Binder edits against an insect riboflavin kinase

A loop phenylalanine offers its aromatic ring at one edge of this site on riboflavin kinase from Neoptera, the enzyme that phosphorylates vitamin B2. The starting design, a minibinder of 93 residues, meets the site mainly through its helix and its fourth strand. All structures and outcomes here are computed, and none is measured.

Target sequence: MLVKEILPLFVSGKVIRGFRRGTEMGFPTANFPVEVVRSLPSDFATGIYCGWAQVDTGDVHKMVMSVGWNPFFDNKEKSMETHILHQFPEDFYDQTLKVCVVHYLRPETNFTTLENLKKAINKDVEDAKELLNRPEFLKFQSDPFFSSTTINGHL

Starting binder: ERLMSEEQFEKIVEFYEGFAIYFALVLQDVIDGDLDFDVEVSVERLSENTVEIRVDLYNEKSGRSLISQRYVIRRGERDYEVERSVTVGSDND

Folding the sequences together gives this model.
């Protein structure tokens, strides 16, 4: 099944937060719990995606999402790592993350050099920012999903 | 006596190394938007059950630190722990 046939994909869940110290700023990298990941279509391909993300009831921001295999579960479970393209003023604690995944950017890539990895990631961010400004994807920033109080998995 | 295998531990370390690099590069774009930076990555075994990952981004021309990340991953009996610290270059106000 083509990835485009299951997008847009709407997912919500509790943020799995990291441990922080010092003069750290709130830059969310949010992982969904395995229960949320298991509710996704089985043919949800690994790779790099882009879309929209909201923490609690805040503004809806652009995001890049890395979907991979979780090595803790011997590669039997996927992981979803959301990278929100916004600088938050404080840390996330016990908050809800809503994402709308709208476009598949590329499959996973095994890089051979750090320079190639840097180029690939910079391109992911540039592509995401450009694509999400297009009307067909921008419209999801105001989708009613982000004003909903229910936790939804589409499909 | 139920410690995670060395092979599994190495896979977890590689997993977090990738996340740390990806996060640093996305964060750099959010803060500065400048693609003229350099990345230093180190993975150091601190002890039998502990690995440290450092990922530092700095402006190559000015030498100014943009992002400094440290992950400490500790292998346990049936799990692992991750301690993460991230510092954004605040010395320049």
């Amino acid at each position: 099944m083509l990835v485009k046939e299951i997008l847009p994909l709407f997912v919500s869940g509790k943020v799995i937060r990291g441990f922080r110290r010092g003069t750290e700023m709130g830059f969310p990298t949010a992982n969904f719990p395995v229960e949320v990941v298991r509710s996704l279509p089985s043919d949800f391909a690994t790779g790099i995606y882009c879309g929209w993300a909201q923490v609690d009831t805040g503004d809806v921001h652009k995001m890049v999402m890395s979907v991979g295999w979780n090595p803790f579960f011997d590669n039997k479970e996927k992981s979803m790592e959301t990278h929100i393209l916004h600088q938050f003023p404080e840390d996330f604690y016990d908050q809800t993350l809503k994402v709308c995944v709208v476009h598949y950017l590329r499959p996973e890539t095994n890089f051979t050099t750090l320079e190639n990895l840097k180029k690939a990631i910079n391109k992911d961010v540039e592509d995401a920012k450009e694509l999400l400004n297009r009307p067909e994807f921008l419209k999801f920033q105001s989708d009613p999903f982000f004003s909903s109080t229910t936790i939804n998995g589409h499909l | 006596e139920r410690l995670m295998s060395e092979e599994q531990f190495e896979k977890i370390v590689e997993f977090y190394e990738g996340f740390a690099i990806y996060f640093a590069l996305v964060l750099q774009d959010v803060i500065d938007g400048d693609l003229d930076f350099d990345v230093e990555v180190s993975v150091e075994r601190l002890s039998e059950n502990t690995v440290e990952i450092r990922v530092d981004l700095y402006n190559e021309k000015s030498g100014r630190s943009l992002i400094s990340q440290r992950y400490v991953i500790r292998r346990g009996e049936r799990d692992y722990e991750v301690e993460r610290s991230v510092t954004v270059g605040s010395d320049n106000d």

In the starting model, the binder's helix runs from target P71 across the strand residues V64 and H83 to the loop phenylalanine, target F27, with one flank against the target helix bearing L114 and I121. The binder's fourth strand follows the target loop around F19. Every edit is to the binder and is made on the best design so far.

Round 1. What is the expected effect of S85->N on binding?

Result: Binding is likely comparable, and the starting design stays. S85, on the fourth strand, only grazes target F19, R21 and E24, and asparagine finds no lasting partner. Binder E83 and R84 also lose their contacts with target F19, at no evident cost.

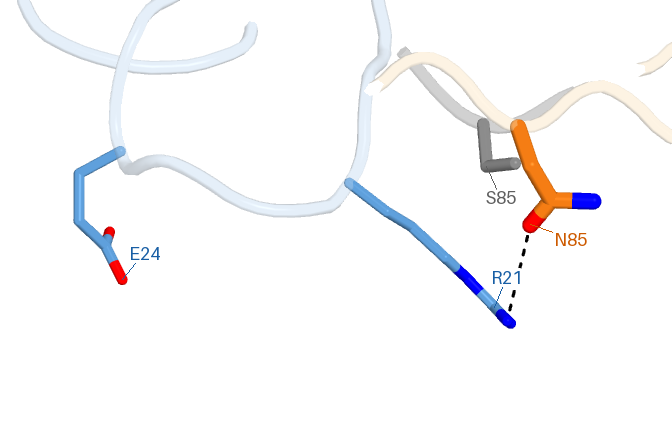
S85->N near target R21 and E24, with the old side chain gray, the new one orange and target residues blue. In every panel, a dashed line is a polar contact in that particular model; the description keeps to bonds found in a majority of the models.

Round 2. Does I21->E cost any binding?

Result: Yes, a loss is predicted, and the edit is dropped. I21 on the binder helix rests against target L114 and L117. With glutamate, the binder cannot be placed reliably, plausibly because two leucines offer a charge nothing in return for shedding its water.

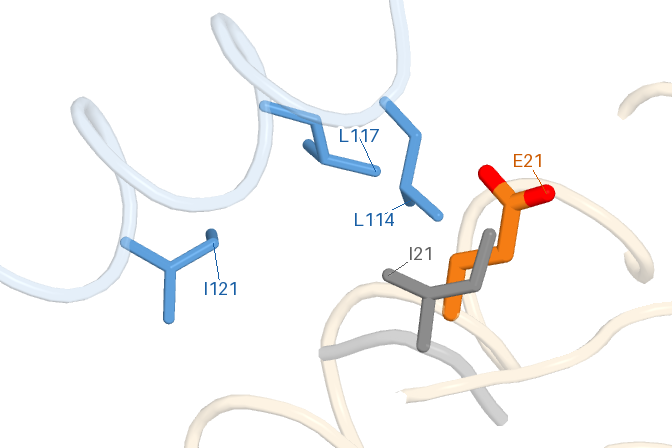
I21->E beside target L114, L117 and I121.

Round 3. Does binding survive F15->M/I21->W/D29->W/L35->S intact?

Result: No, it is predicted to weaken, so the starting design stands. Beforehand, F15 lies against target P71 and S79, I21 meets the two leucines, D29 forms a salt bridge with target K129, and L35 has no regular partner. The variant's pose is uncertain. Losing a ring and a charge pair while adding two bulky tryptophans could all hurt, but the effects cannot be separated.

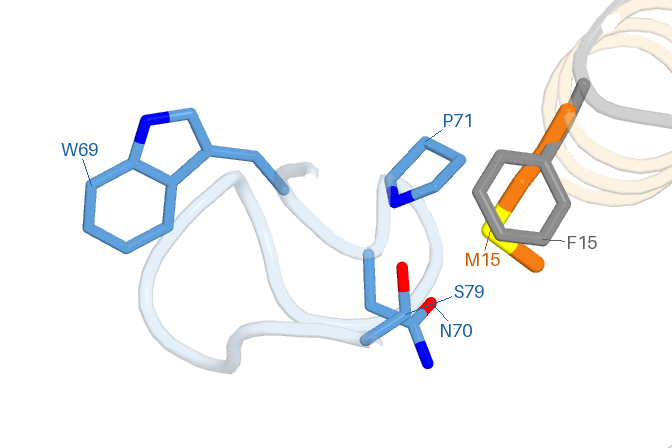
F15->M beside target W69, N70, P71 and S79.

Round 4. Does the Q8->Y/D29->E/D79->S/V86->R variant bind more tightly than the best design so far?

Result: No, it is expected to bind less tightly and is set aside. Q8 and D79 only brush target F72, D29 pairs with target K129, and V86 has a backbone hydrogen bond to target E24. No dependable pose emerges after the edits, so the contacts cannot identify a cause.

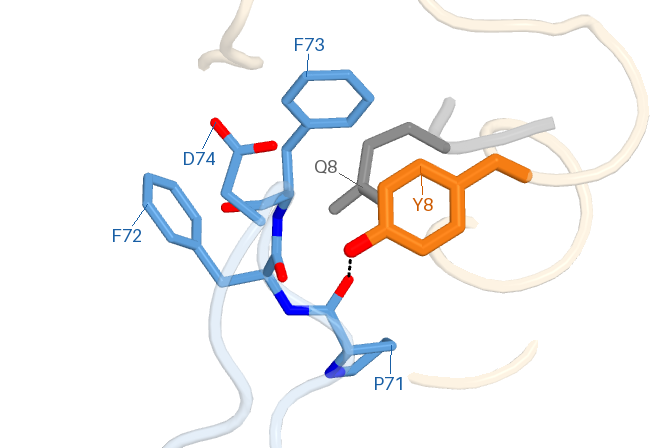
Q8->Y near target P71, F72, F73 and D74.

Round 5. How does Y22->S affect the bound state?

Result: The modelled complex is destabilised, and tyrosine stays. From the helix, Y22 nestles among target I48, V64, H83 and I121 and hydrogen bonds to target D124. The serine variant has no trustworthy pose. Serine keeps a hydroxyl but is probably too short to fill the pocket or reach the aspartate.

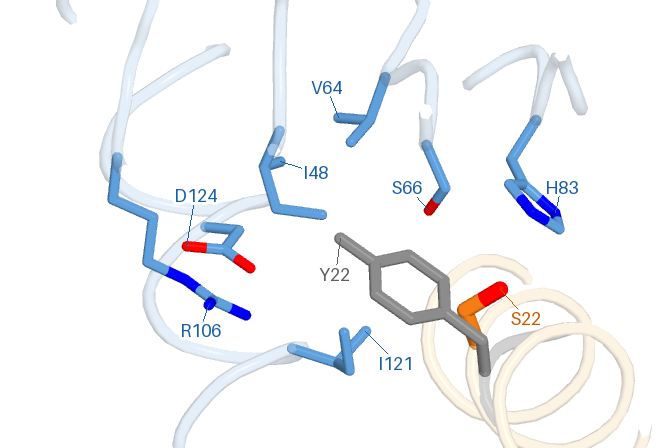
Y22->S among target I48, V64, H83, I121 and D124.

Round 6. Is I21->F/Y22->I/D29->M/V30->I a favourable change?

Result: No, it is predicted to be unfavourable and is discarded. These helix edits remove the Y22 ring and hydroxyl and the D29 charge, and reshape the side chains facing target L114 and L85. Where the variant sits is unclear. Losing tyrosine is a reasonable suspect after round 5, though it is not isolated here.

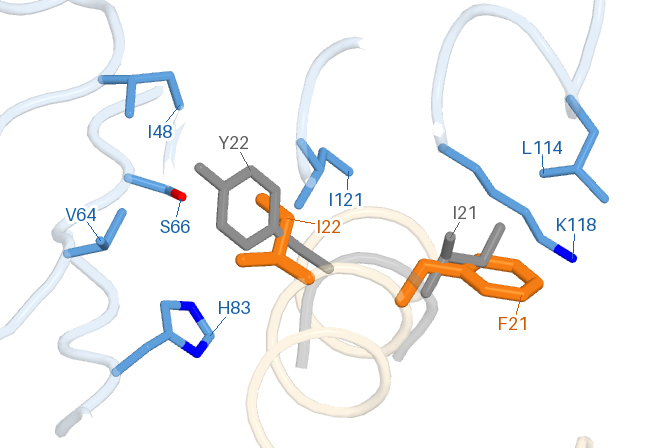
Y22->I and I21->F near target I48, V64, H83, L114 and I121.

Round 7. What binding outcome is expected from V26->E?

Result: Binding is likely impaired, so valine remains. One helical turn beyond Y22, V26 presses against target H83 and V125. The model finds no convincing placement with glutamate, which suggests that this largely nonpolar patch resists a longer, charged side chain.

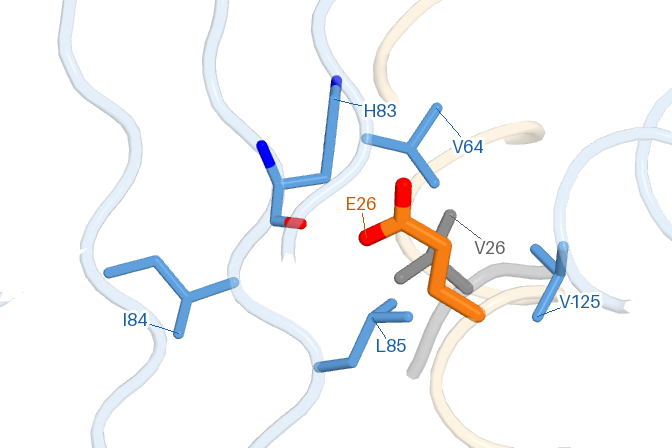
V26->E near target V64, H83, L85 and V125.

Round 8. Does L27->A cost anything in binding?

Result: No, the predicted gain is large, and this becomes the best design so far. Leucine and alanine both touch target F27, while binder I21 loses target L114 and binder R84 loses its backbone bond to target F19. Those losses do not explain the gain. Perhaps a methyl group simply fits beside the ring with less crowding, and alanine also suits a helix.

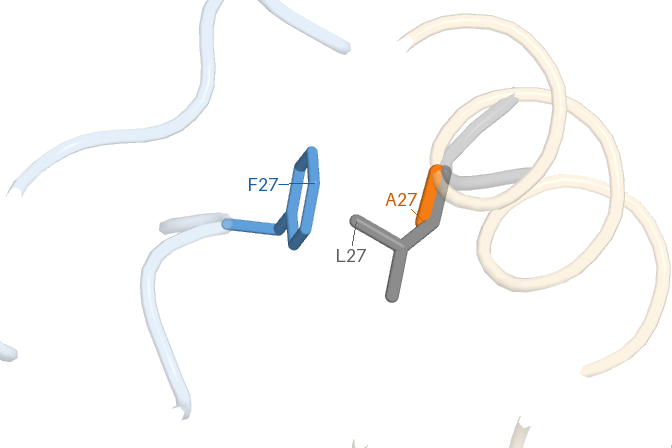
L27->A against target F27.

Round 9. Does binding come through F23->G intact?

Result: Yes, it is predicted to improve, and the edit is carried forward. F23 leans on target F27, whereas glycine just skims target H83. The binder shifts: its K11 reaches target P71 and its F15 gains target G68 and W69, while its F19 leaves target T29 and H83 and its I21 leaves target L117. Removing the ring may let the helix settle better, despite glycine's usual cost to helix stability.

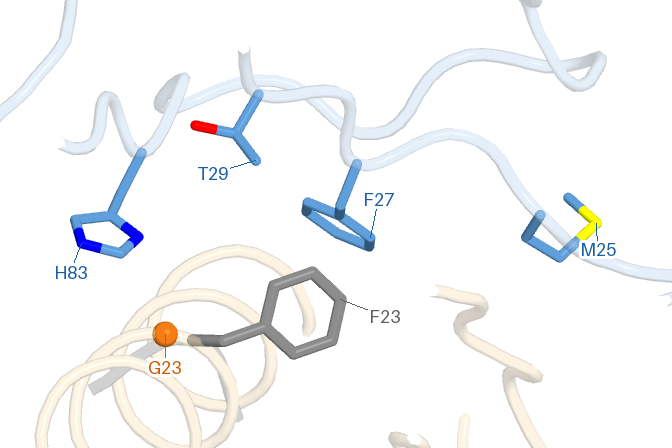
F23->G near target M25, F27, T29 and H83.

Round 10. Does the L25->I variant bind more tightly than the best design so far?

Result: No, its computed binding is weaker, and it is not kept. L25 touches L117, K118 and I121 on the target helix. Isoleucine, which branches nearer the backbone, misses L117. Elsewhere, binder V26 loses target I121 while binder L35 gains target K118 and N122, among other exchanges, so no single contact clearly accounts for the decline.

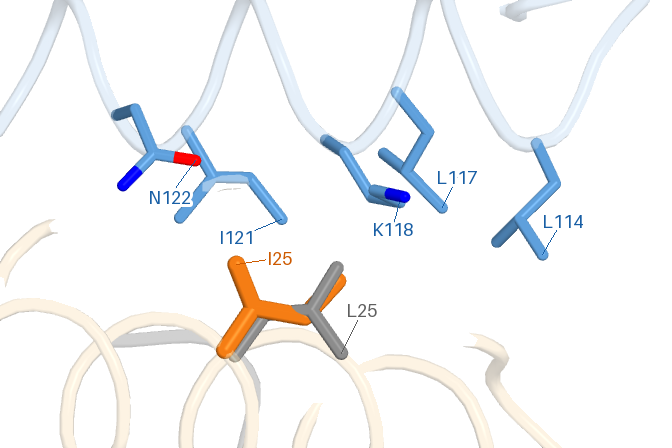
L25->I beside target L117, K118 and I121.

Round 11. What does I12->V/V72->I/D79->V/V82->W do to the bound state?

Result: It is predicted to destabilise it, and the edits are dropped. Position 12 trades target F72 for P71, position 72 loses target F19, and position 79 gives up a faint touch on target F72. The new tryptophan reaches target G18 and T29, but binder V26, V30 and I31 lose target H83, H86 and Q87 respectively. Those helix losses may outweigh the additions.

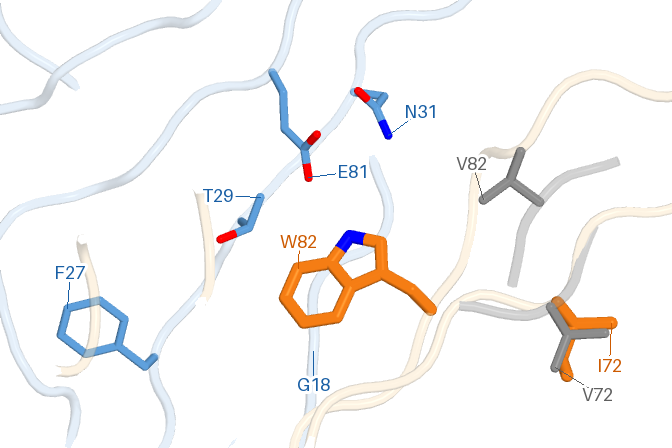
V82->W and V72->I near target G18, F27 and T29, with the old binder laid onto the new pose.

Round 12. Is L25->I/D29->L/E83->R/D93->Q favourable for binding?

Result: Yes, the prediction is favourable, and all four edits are carried forward. L29 lies against target I121 and N122, replacing aspartate's hydrogen bond to N122 and contact with V125. R83 keeps the contact with target F19 and adds a hydrogen bond to the backbone of target G18, despite the like charge of target R17 nearby. I25 touches target L117 and I121, position 93 stays free, and binder L35 engages target K118 and K119. Since L25->I alone fares worse, the benefit probably depends on its companions.

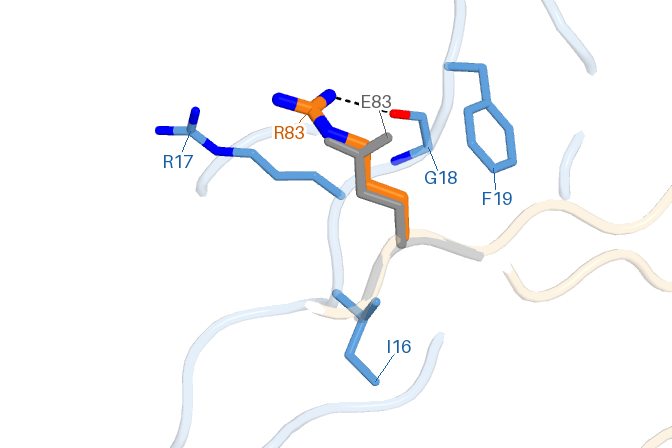
E83->R beside target I16, R17, G18 and F19.

Round 13. How is A27->D/L35->F/R83->E/R84->S expected to affect binding?

Result: Binding is likely impaired, and the round 12 design stays. Binder R83 and R84 hydrogen bond to the target backbone at R17, G18 and F27, whereas their replacements hardly reach the target. D27 puts a charge against the ring of target F27, and F35 keeps its backbone bond to target K118 but no longer packs there. Any of these could contribute.

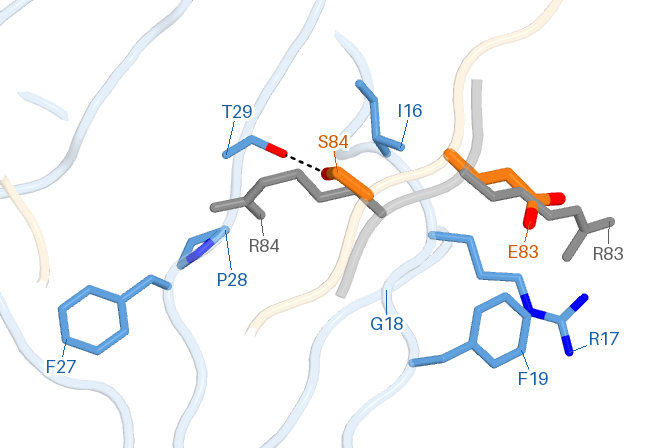
R84->S and R83->E near target R17, G18, F19, F27 and T29.

Round 14. Is there a binding cost to F15->G/Y71->E/R84->Q/V88->I?

Result: Yes, predicted binding drops, and none of the edits is kept. Glycine gives up the F15 ring's contacts with target G68 through P71 and S79. E71 loses the tyrosine's hydrogen bond to target E81, and Q84 bonds to target T29 in place of R17 and F27. I88 gains packing against target M25 and F27, apparently too little to compensate.

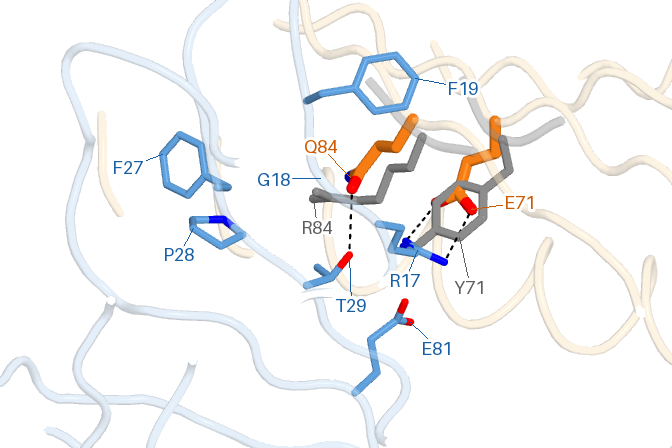
R84->Q and Y71->E near target R17, F27, T29 and E81.

Round 15. Does binding survive V88->L?

Result: Yes, it is predicted to be about the same, so valine stays. V88 lightly touches target F27 and Q87, while the longer leucine reaches target M25, and binder Y71 gains packing against target E81. Extra contact at this end of the strand seems to matter little.

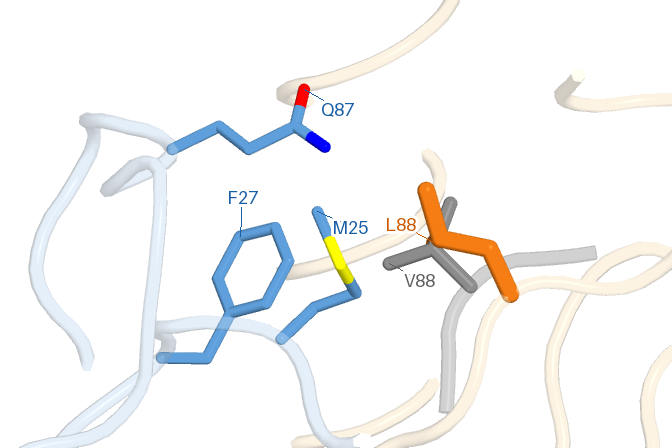
V88->L near target M25, F27 and Q87.

Round 16. Does the V82->L variant bind more tightly than the best design so far?

Result: No, it is expected to bind about as tightly and is not adopted. V82 grazes target I16 and R17, and leucine makes fuller contact with I16, perhaps too peripheral to change the outcome.

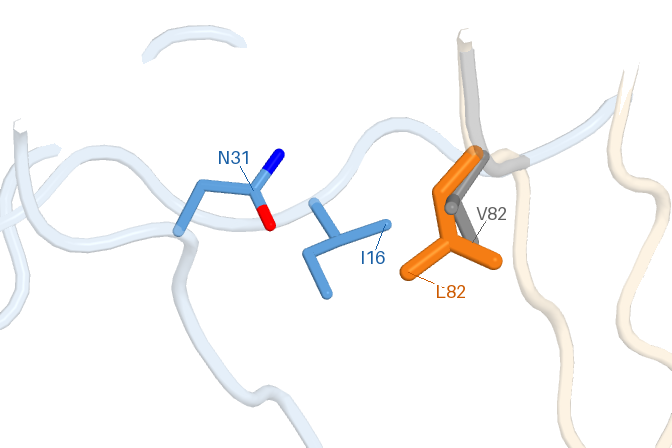
V82->L near target I16 and N31.

The best design overall comes from round 12 and is predicted to bind far better than the start. It carries F23->G/L25->I/L27->A/D29->L/E83->R/D93->Q.

Final binder: ERLMSEEQFEKIVEFYEGFAIYGAIVAQLVIDGDLDFDVEVSVERLSENTVEIRVDLYNEKSGRSLISQRYVIRRGERDYEVRRSVTVGSDNQ

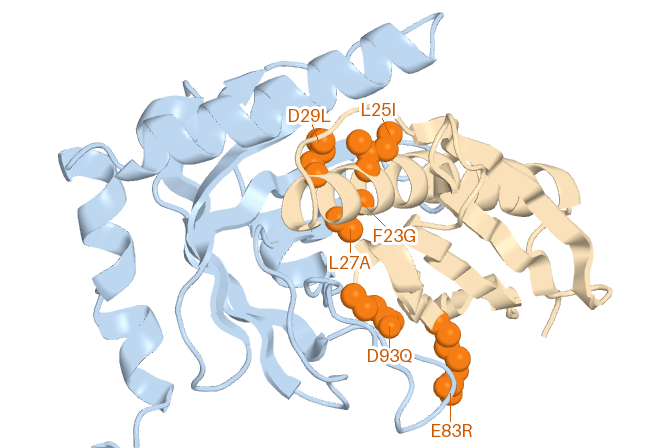
The whole final complex, with the target pale blue, the binder pale orange and side chains that differ from the start as orange spheres.

The predictions favour a binder helix with a mostly nonpolar face: tyrosine at 22 to fill the pocket and reach target D124, and valine at 26 against target H83 and V125. Near target F27 they favour small side chains, with alanine at 27 giving a large gain and glycine at 23 a further one. Edits made only in groups give less direct support to an aromatic ring at 15 against target P71, leucine at 29 against the target helix, and arginines at 83 and 84 that hydrogen bond to the target's loop backbone.

They disfavour shrinking binder Y22 and placing glutamate at 21 or 26, although I21 has no steady contact in the final pose. Added bulk is no dependable route either: leucine at binder position 82 or 88 makes new contact and leaves predicted binding about the same.